A histidine is the signature residue of this site, as it is of Hpt domains generally, which use one to relay phosphoryl groups. The target is an Hpt domain-containing protein from Ideonella, possibly a single domain of it, and the binder is a 94-residue helical minibinder.

Target sequence: MRTEALAVLRSLDPAGGSMFVLRVLKTYLGSLDRYLPEILAARGRGDAAALRMVVHSLKSSSLQIGAEPFGQLCAEIERELVALGLDSPGMDQRLATLAVDAQGVRRRVEWTLAEEAAR

Starting binder: MESVRERLVRELERLVEELSDFFDDLFLLFLQFAVWAAARADEAFVESLFDAFEEAEAELESGDVDDEEVDEIEERLRERLIRIVREQREREAR

Predicted complex (target, then binder):
């Protein structure tokens, strides 16, 4: 996964190394581990505000590391939640798609992290 | 005794703290790394970073900023940080 954001992080690293990139990618993986279960929990509680917050955070984090298709999916879901709330038609299917796509993003980030660690 | 650079870095740290309520943890981490680099960067980098953070903070505190406006401010700040870093690399290459 190559993005301008990752290139900038490498440039900020004083040794030209990978410490900042590794930290950001690991933090992103931690965010997935934290936020994906909260999506299910917030939906189960009927807590639209909590769901919007988590989806918003996933959007921002994903765009930050260059996971653009996943970030755009999160943006679409966020807009649907704002406009129509939890009862938006197909919202449960949209959240299921988000969970599936998040696993693909996880694998891609893990691959990128391994490549960066080997540099 | 605190040098001018040390004072500017401390001001940058204060600005990140003020921004902390608006942005997610990952972007805040990116900002924190930029501040850490500023301790070792040239004066142009430090001044440009300070101006970028101060402008973003002022926009975010200017009134009832909605989530879309926060996203726009974040994107502009991200783009500006990329430019600041690129310009420093260009200066170092001369």
């Amino acid at each position: 996964m190559r993005t301008e954001a990752l290139a900038v992080l490498r440039s900020l690293d004083p040794a030209g190394g990978s410490m900042f990139v590794l930290r950001v990618l690991k933090t992103y993986l931690g965010s997935l581990d934290r936020y994906l279960p909260e999506i299910l929990a917030a939906r189960g509680r009927g807590d639209a505000a909590a769901l919007r917050m988590v989806v918003h955070s996933l959007k921002s984090s994903s765009l930050q590391i260059g996971a653009e298709p996943f970030g755009q999916l999160c943006a679409e879901i966020e807009r649907e939640l704002v406009a129509l709330g939890l009862d938006s038609p197909g919202m449960d299917q949209r959240l299921a798609t988000l969970a599936v796509d998040a696993q693909g993003v996880r694998r891609r980030v893990e691959w990128t992290l391994a490549e960066e660690a080997a540099r | 005794m605190e040098s001018v650079r040390e004072r500017l870095v401390r001001e940058l740290e204060r600005l990140v703290e003020e921004l902390s309520d608006f942005f997610d943890d990952l972007f805040l981490l990116f900002l924190q790394f930029a501040v850490w680099a500023a301790a070792r960067a040239d004066e142009a980098f430090v001044e440009s970073l300070f101006d970028a953070f101060e402008e973003a903070e002022a926009e975010l505190e200017s009134g009832d900023v909605d989530d879309e406006e926060v996203d726009e401010i974040e994107e502009r700040l991200r783009e500006r940080l990329i430019r600041i870093v690129r310009e420093q690399r260009e200066r170092e290459a001369r």

All structures and binding changes here come from computer modelling of the interface, not from measurement.

At the start, the binder's second helix lies along a largely hydrophobic target surface that includes Leu9, Leu12, Phe20 and Val24. Its fourth helix and the loop residue Asp24 reach polar target residues such as Lys59, Ser60 and Ser61. Each mutant is built on, and compared with, the best design so far, called the reference.

## Mutant 1: D24E and R89K

Introducing D24E and R89K is predicted to lower binding sharply. In the reference, binder Asp24 hydrogen-bonds to target Ser60 and Ser61, while Arg89, in the fourth helix, rests against target Ser11. Both changes preserve charge, yet the mutant cannot be placed reliably on the target, and their effects cannot be separated. The starting design remains the reference.

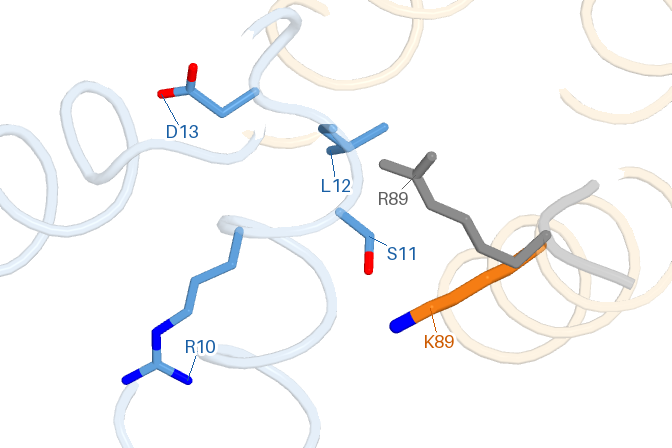
R89K laid onto the earlier design's pose near target Ser11 and Leu12, with the old side chain gray, the new one orange and target residues blue. Only one of the repeated predictions is pictured each time, with dashes for its possible hydrogen bonds; a bond that most other predictions lack is treated as absent in the text.

## Mutant 2: F33I

What F33I produces in the model is much tighter binding. Binder Phe33, in the second helix, lies against target Phe20, Arg23 and Val24. Isoleucine keeps Phe20 but trades the others for Leu9 and Leu12. A compact, branched side chain probably fits among these leucines better than a flat ring. The gain comes even though binder Asp24 loses its hydrogen bond to target Ser60, and this mutant becomes the reference.

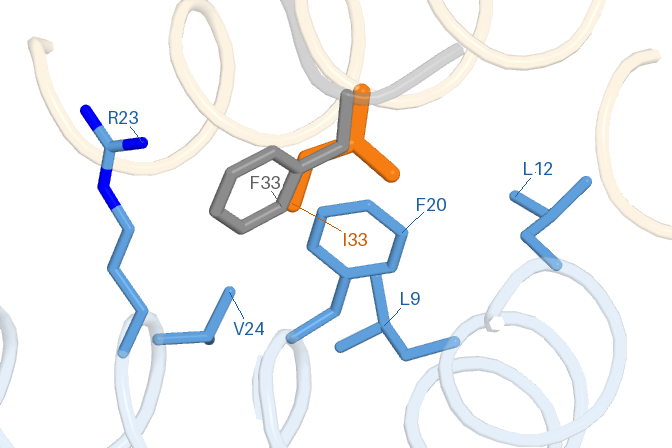
F33I with target Leu9, Leu12, Phe20, Arg23 and Val24.

## Mutant 3: D24W and F27K

For D24W with F27K, the prediction is a large regression from the reference. Binder Asp24 now hydrogen-bonds to target Ser57 and Ser61, and Phe27, in the second helix, only grazes target Gln64. The mutant has no dependable binding pose. A bulky indole may be unable to stand in for a small carboxylate among serines, though the lysine could also contribute. Neither change is kept.

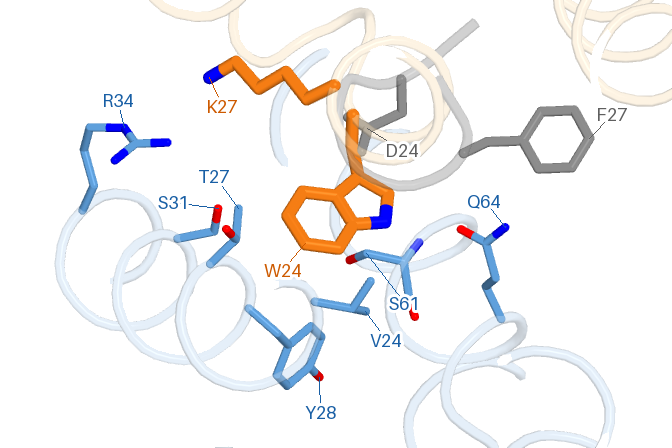
D24W and F27K near target Tyr28, Ser31, Ser61 and Gln64.

## Mutant 4: I33E

Introducing I33E is expected to weaken binding severely. Binder Ile33 sits among target Leu9, Leu12 and Phe20, and with glutamate there the model finds no convincing arrangement of the complex. Burying a charge among nonpolar groups costs it its surrounding water, which is the likely problem. Isoleucine stays.

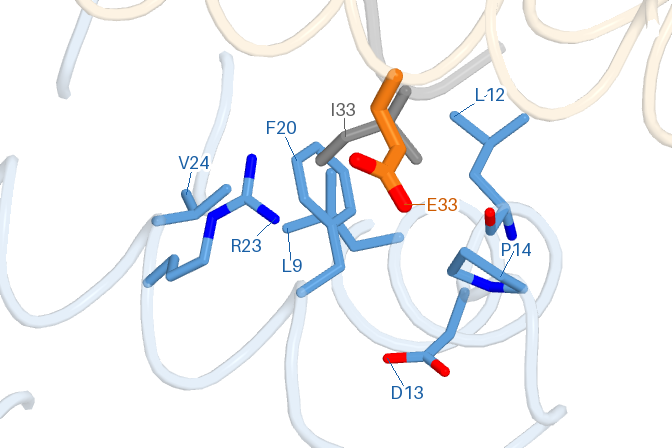
I33E with target Leu9, Leu12 and Phe20.

## Mutant 5: A34G

With A34G, modelled binding is essentially unaltered. Although binder position 34 adjoins Ile33 in the second helix, neither alanine nor glycine makes lasting contact with the target. The lost methyl group appears to matter little, and the reference keeps alanine.

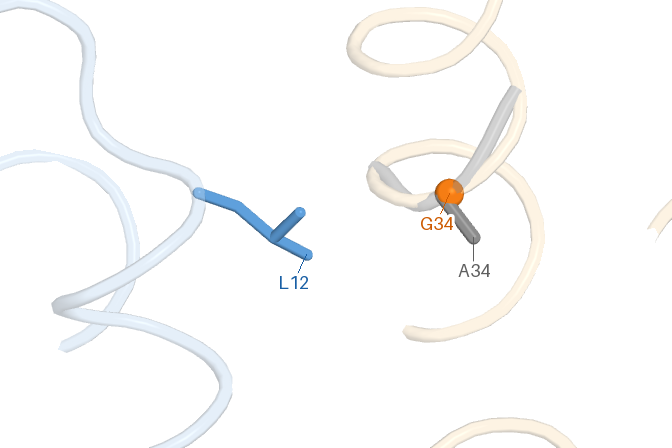
A34G near target Leu12.

## Mutant 6: F30I and E74Q

For F30I with E74Q, the prediction is an improvement on the reference. Binder Phe30, in the second helix, presses against target Val8, Leu9 and Gln64, whereas isoleucine only brushes Val24 and Gln64. In the fourth helix, Gln74 keeps the hydrogen bond that Glu74 makes to target Ser60, without the charge. Binder Asp24 switches from target Ser61 to Ser60, and binder Arg78 loses its hydrogen bond to Gln64.

These contacts do not explain the gain, and neither change can be credited alone. Both enter the reference.

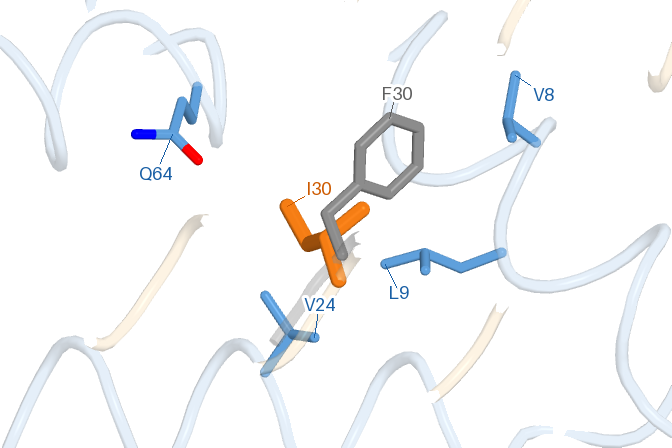
F30I with target Val8, Leu9, Val24 and Gln64.

## Mutant 7: L26V and R89K

What L26V and R89K produce is tighter predicted binding. Near the start of the second helix, binder Leu26 touches target Val24, Thr27 and Ser61. Valine gives up Val24 and adds Tyr28 and Gln64, while binder Asp24 settles against Ser61. Lys89 still leans on target Ser11 but lacks the hydrogen bond that Arg89 makes there in the reference. The shorter valine may let this end of the helix seat more closely, although the changes are not separated. Both are carried forward.

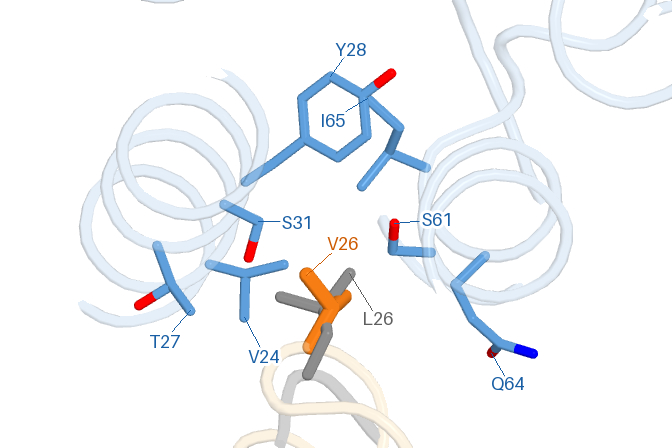
L26V with target Val24, Thr27, Tyr28, Ser61 and Gln64.

## Mutant 8: D24N and I33Q

Introducing D24N and I33Q is predicted to lower binding greatly. Binder Asn24 keeps the hydrogen bond to target Ser60 and adds one to Ser61, but lacks aspartate's charge. Gln33 hydrogen-bonds to the backbone of target Leu12 and stays against Phe20, while losing Leu9.

The rest of the helix rearranges its contacts. Binder Leu29 and Ile30 reach target Phe20, and Ile30 also reaches Leu9, but binder Val26, Trp36 and Ala37 part from Thr27, Phe20 and Leu12, respectively. Extra hydrogen bonds are no guarantee of a better design, and both changes are dropped.

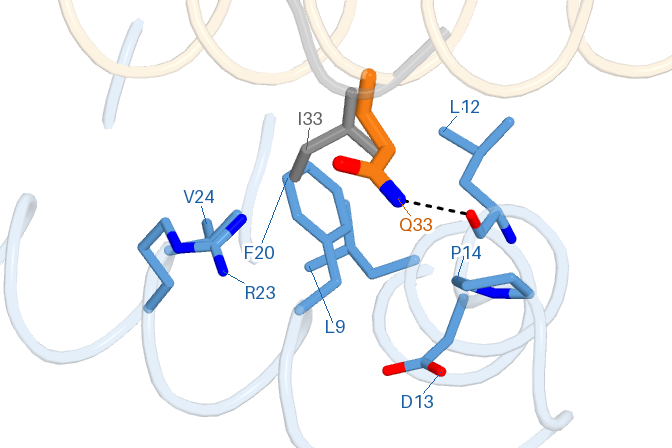
I33Q with target Leu9, Leu12, Pro14 and Phe20.

## Mutant 9: F22Y and I33Q

Together, F22Y and I33Q give weaker modelled binding. Binder position 22, in the first helix, has no persistent target contact with either ring. Gln33 again bonds to the backbone of target Leu12, but of isoleucine's nonpolar partners it retains only Phe20. Its neighbours shift as in the previous mutant, which points to glutamine as the likelier cause. The reference stands.

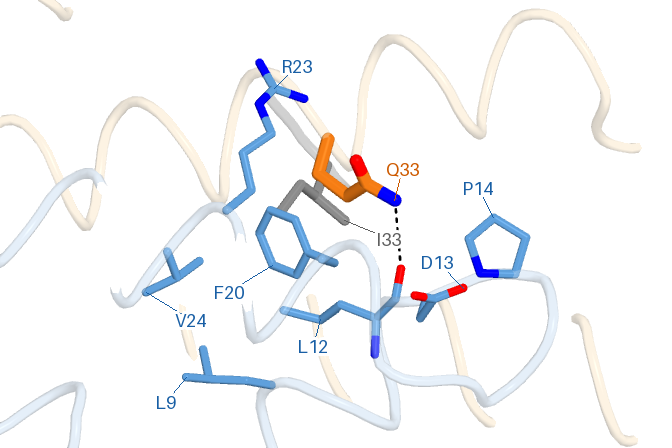
I33Q with target Leu9, Leu12, Phe20 and Val24.

## Mutant 10: I33Q

For I33Q alone, the prediction is a regression from the reference. Glutamine bonds to the backbone of target Leu12 and touches Leu12 and Phe20, but not Leu9. Binder Leu29 and Ile30 again gain contacts, while Val26, Phe27 and Trp36 lose their hold on target Thr27, Gln64 and Phe20, respectively.

A polar amide seems a poor substitute for isoleucine on this greasy patch, and it is not kept. The steeper fall in mutant 8 suggests that D24N carries an additional cost.

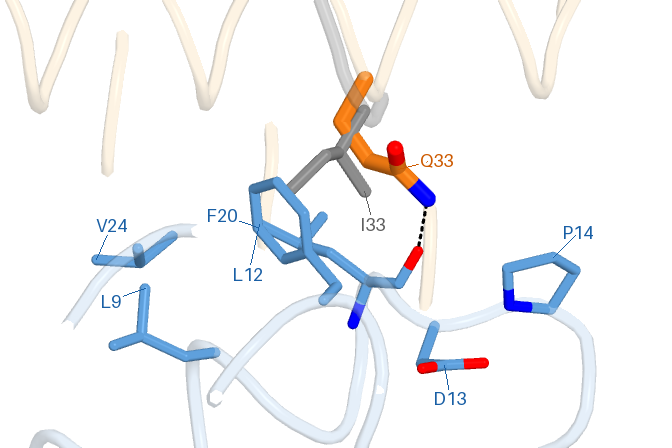
I33Q with target Leu9, Leu12, Asp13 and Phe20.

## Mutant 11: D66T

Introducing D66T is expected to leave binding about where it is. Binder position 66 lies in the loop before the fourth helix, and neither aspartate nor threonine engages the target consistently. Removing this charge offers no evident benefit, so the reference is unchanged.

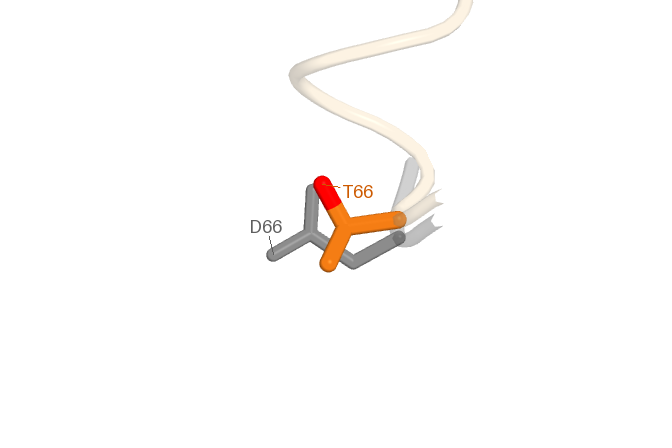
D66T, with no target residue close enough to be drawn.

## Mutant 12: I33Q and I82V

What I33Q and I82V produce in the model is weaker binding. Gln33 once more gains the bond to the target's Leu12 backbone and loses Leu9, and binder Trp36 leaves Phe20. In the fourth helix, Ile82 spans target Glu4 and Val8, while the shorter valine reaches only Val8. The loss resembles that of I33Q alone, so valine shows no clear effect of its own. Neither change is retained.

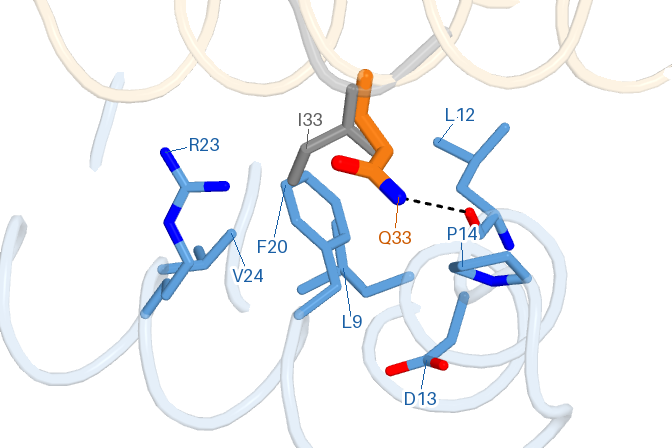
I33Q with target Leu9, Leu12, Phe20 and Arg23.

## Mutant 13: D24S and D71Y

For D24S with D71Y, the prediction is a step down from the reference. Binder Ser24 still hydrogen-bonds to target Ser60 but loses aspartate's snug fit against Ser60 and Ser61. Binder Asp71, in the fourth helix, forms a hydrogen bond to target His56 and a salt bridge to Lys59, although it lies near the like-charged Glu78.

Tyrosine replaces these interactions with packing against target Lys59, Ser60 and Leu63, and binder Glu75 gains a hydrogen bond to Gln64. Losing either aspartate could account for the decline, and both stay.

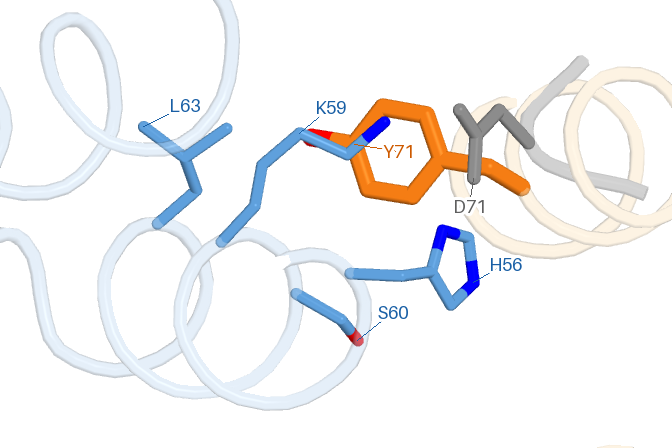
D71Y with target His56, Lys59, Ser60 and Leu63.

## Mutant 14: V26L and D71T

Introducing V26L and D71T is predicted to lower binding. Restoring binder Leu26 regains target Val24 but gives up Gln64, and binder Asp24 no longer rests against Ser61. Thr71 hydrogen-bonds to target Lys59, without the salt bridge or the bond to His56. The result fits a preference for valine at 26, aspartate at 71, or both. The reference holds.

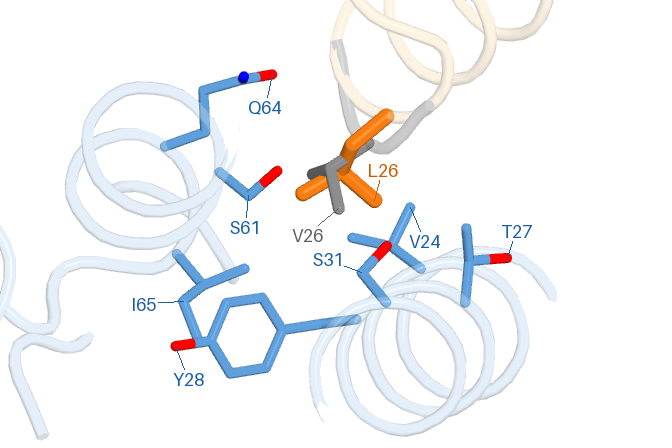
V26L with target Val24, Thr27, Tyr28, Ser61 and Gln64.

## Mutant 15: D24E

What D24E produces on its own is much weaker predicted binding. The longer binder side chain leaves target Ser60 and Ser61, instead hydrogen-bonding to Tyr35 and lying against Ser57. Binder Val26 also loses target Gln64. Since the charge is the same, the extra methylene probably carries the carboxylate past its serine partners. This change could by itself explain mutant 1, and it is discarded.

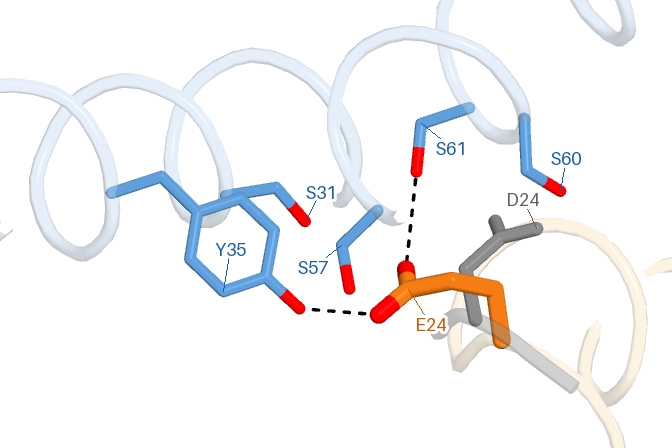
D24E with target Tyr35, Ser57, Ser60 and Ser61.

## Mutant 16: F45M and R86V

For F45M with R86V, the prediction is no appreciable change from the reference. Binder Phe45, in the third helix, sits against target Leu12, which methionine only skims. Val86, in the fourth helix, gives up arginine's salt bridge to target Glu4, and binder Ile82 loses Val8. These contacts may be dispensable, though the changes could also offset each other. Neither is adopted.

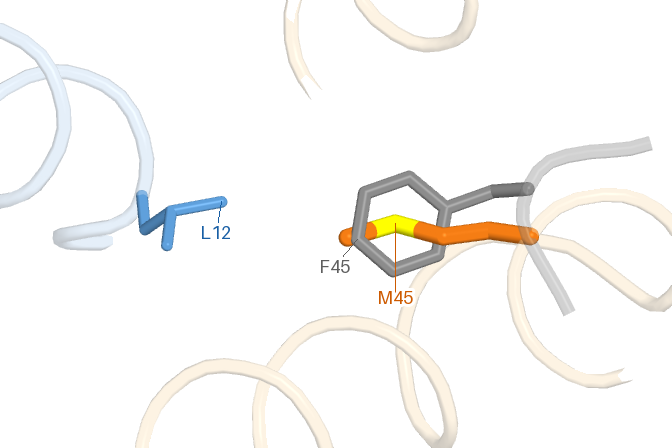
F45M beside target Leu12.

## What the target wants

The best design is mutant 7, which carries L26V, F30I, F33I, E74Q and R89K. It has a confidently modelled interface and is predicted to bind far better than the starting design.

Final binder: MESVRERLVRELERLVEELSDFFDDVFLLILQIAVWAAARADEAFVESLFDAFEEAEAELESGDVDDEEVDEIQERLRERLIRIVREQKEREAR

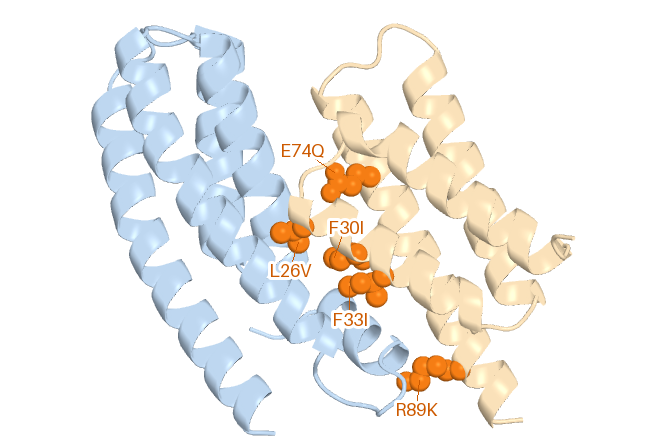
The whole final complex, with the target pale blue, the binder pale orange and side chains that differ from the start as orange spheres.

The predictions favor a branched hydrophobic side chain at binder position 33, facing target Leu9, Leu12 and Phe20. Isoleucine does better there than phenylalanine, glutamine or, especially, glutamate. Binder Leu29, Trp36, Ala37 and Val85 extend the nonpolar contact, though none is tested directly.

At binder position 24, the predictions favor a short carboxylate beside target Ser60 and Ser61. Every mutant that replaces this aspartate does worse, although only glutamate is tested alone. Evidence from paired changes also supports a compact Val26 against target Thr27, Tyr28 and Gln64, and an acidic Asp71 facing His56 and Lys59. Ile30, Gln74 and Lys89 belong to improved designs, but their individual contributions are unresolved.

The changes at binder positions 34 and 66, and at 45 and 86 together, make little difference. The models argue most clearly against lengthening Asp24 and against putting a polar or charged group at position 33, even when the replacement offers a new hydrogen bond.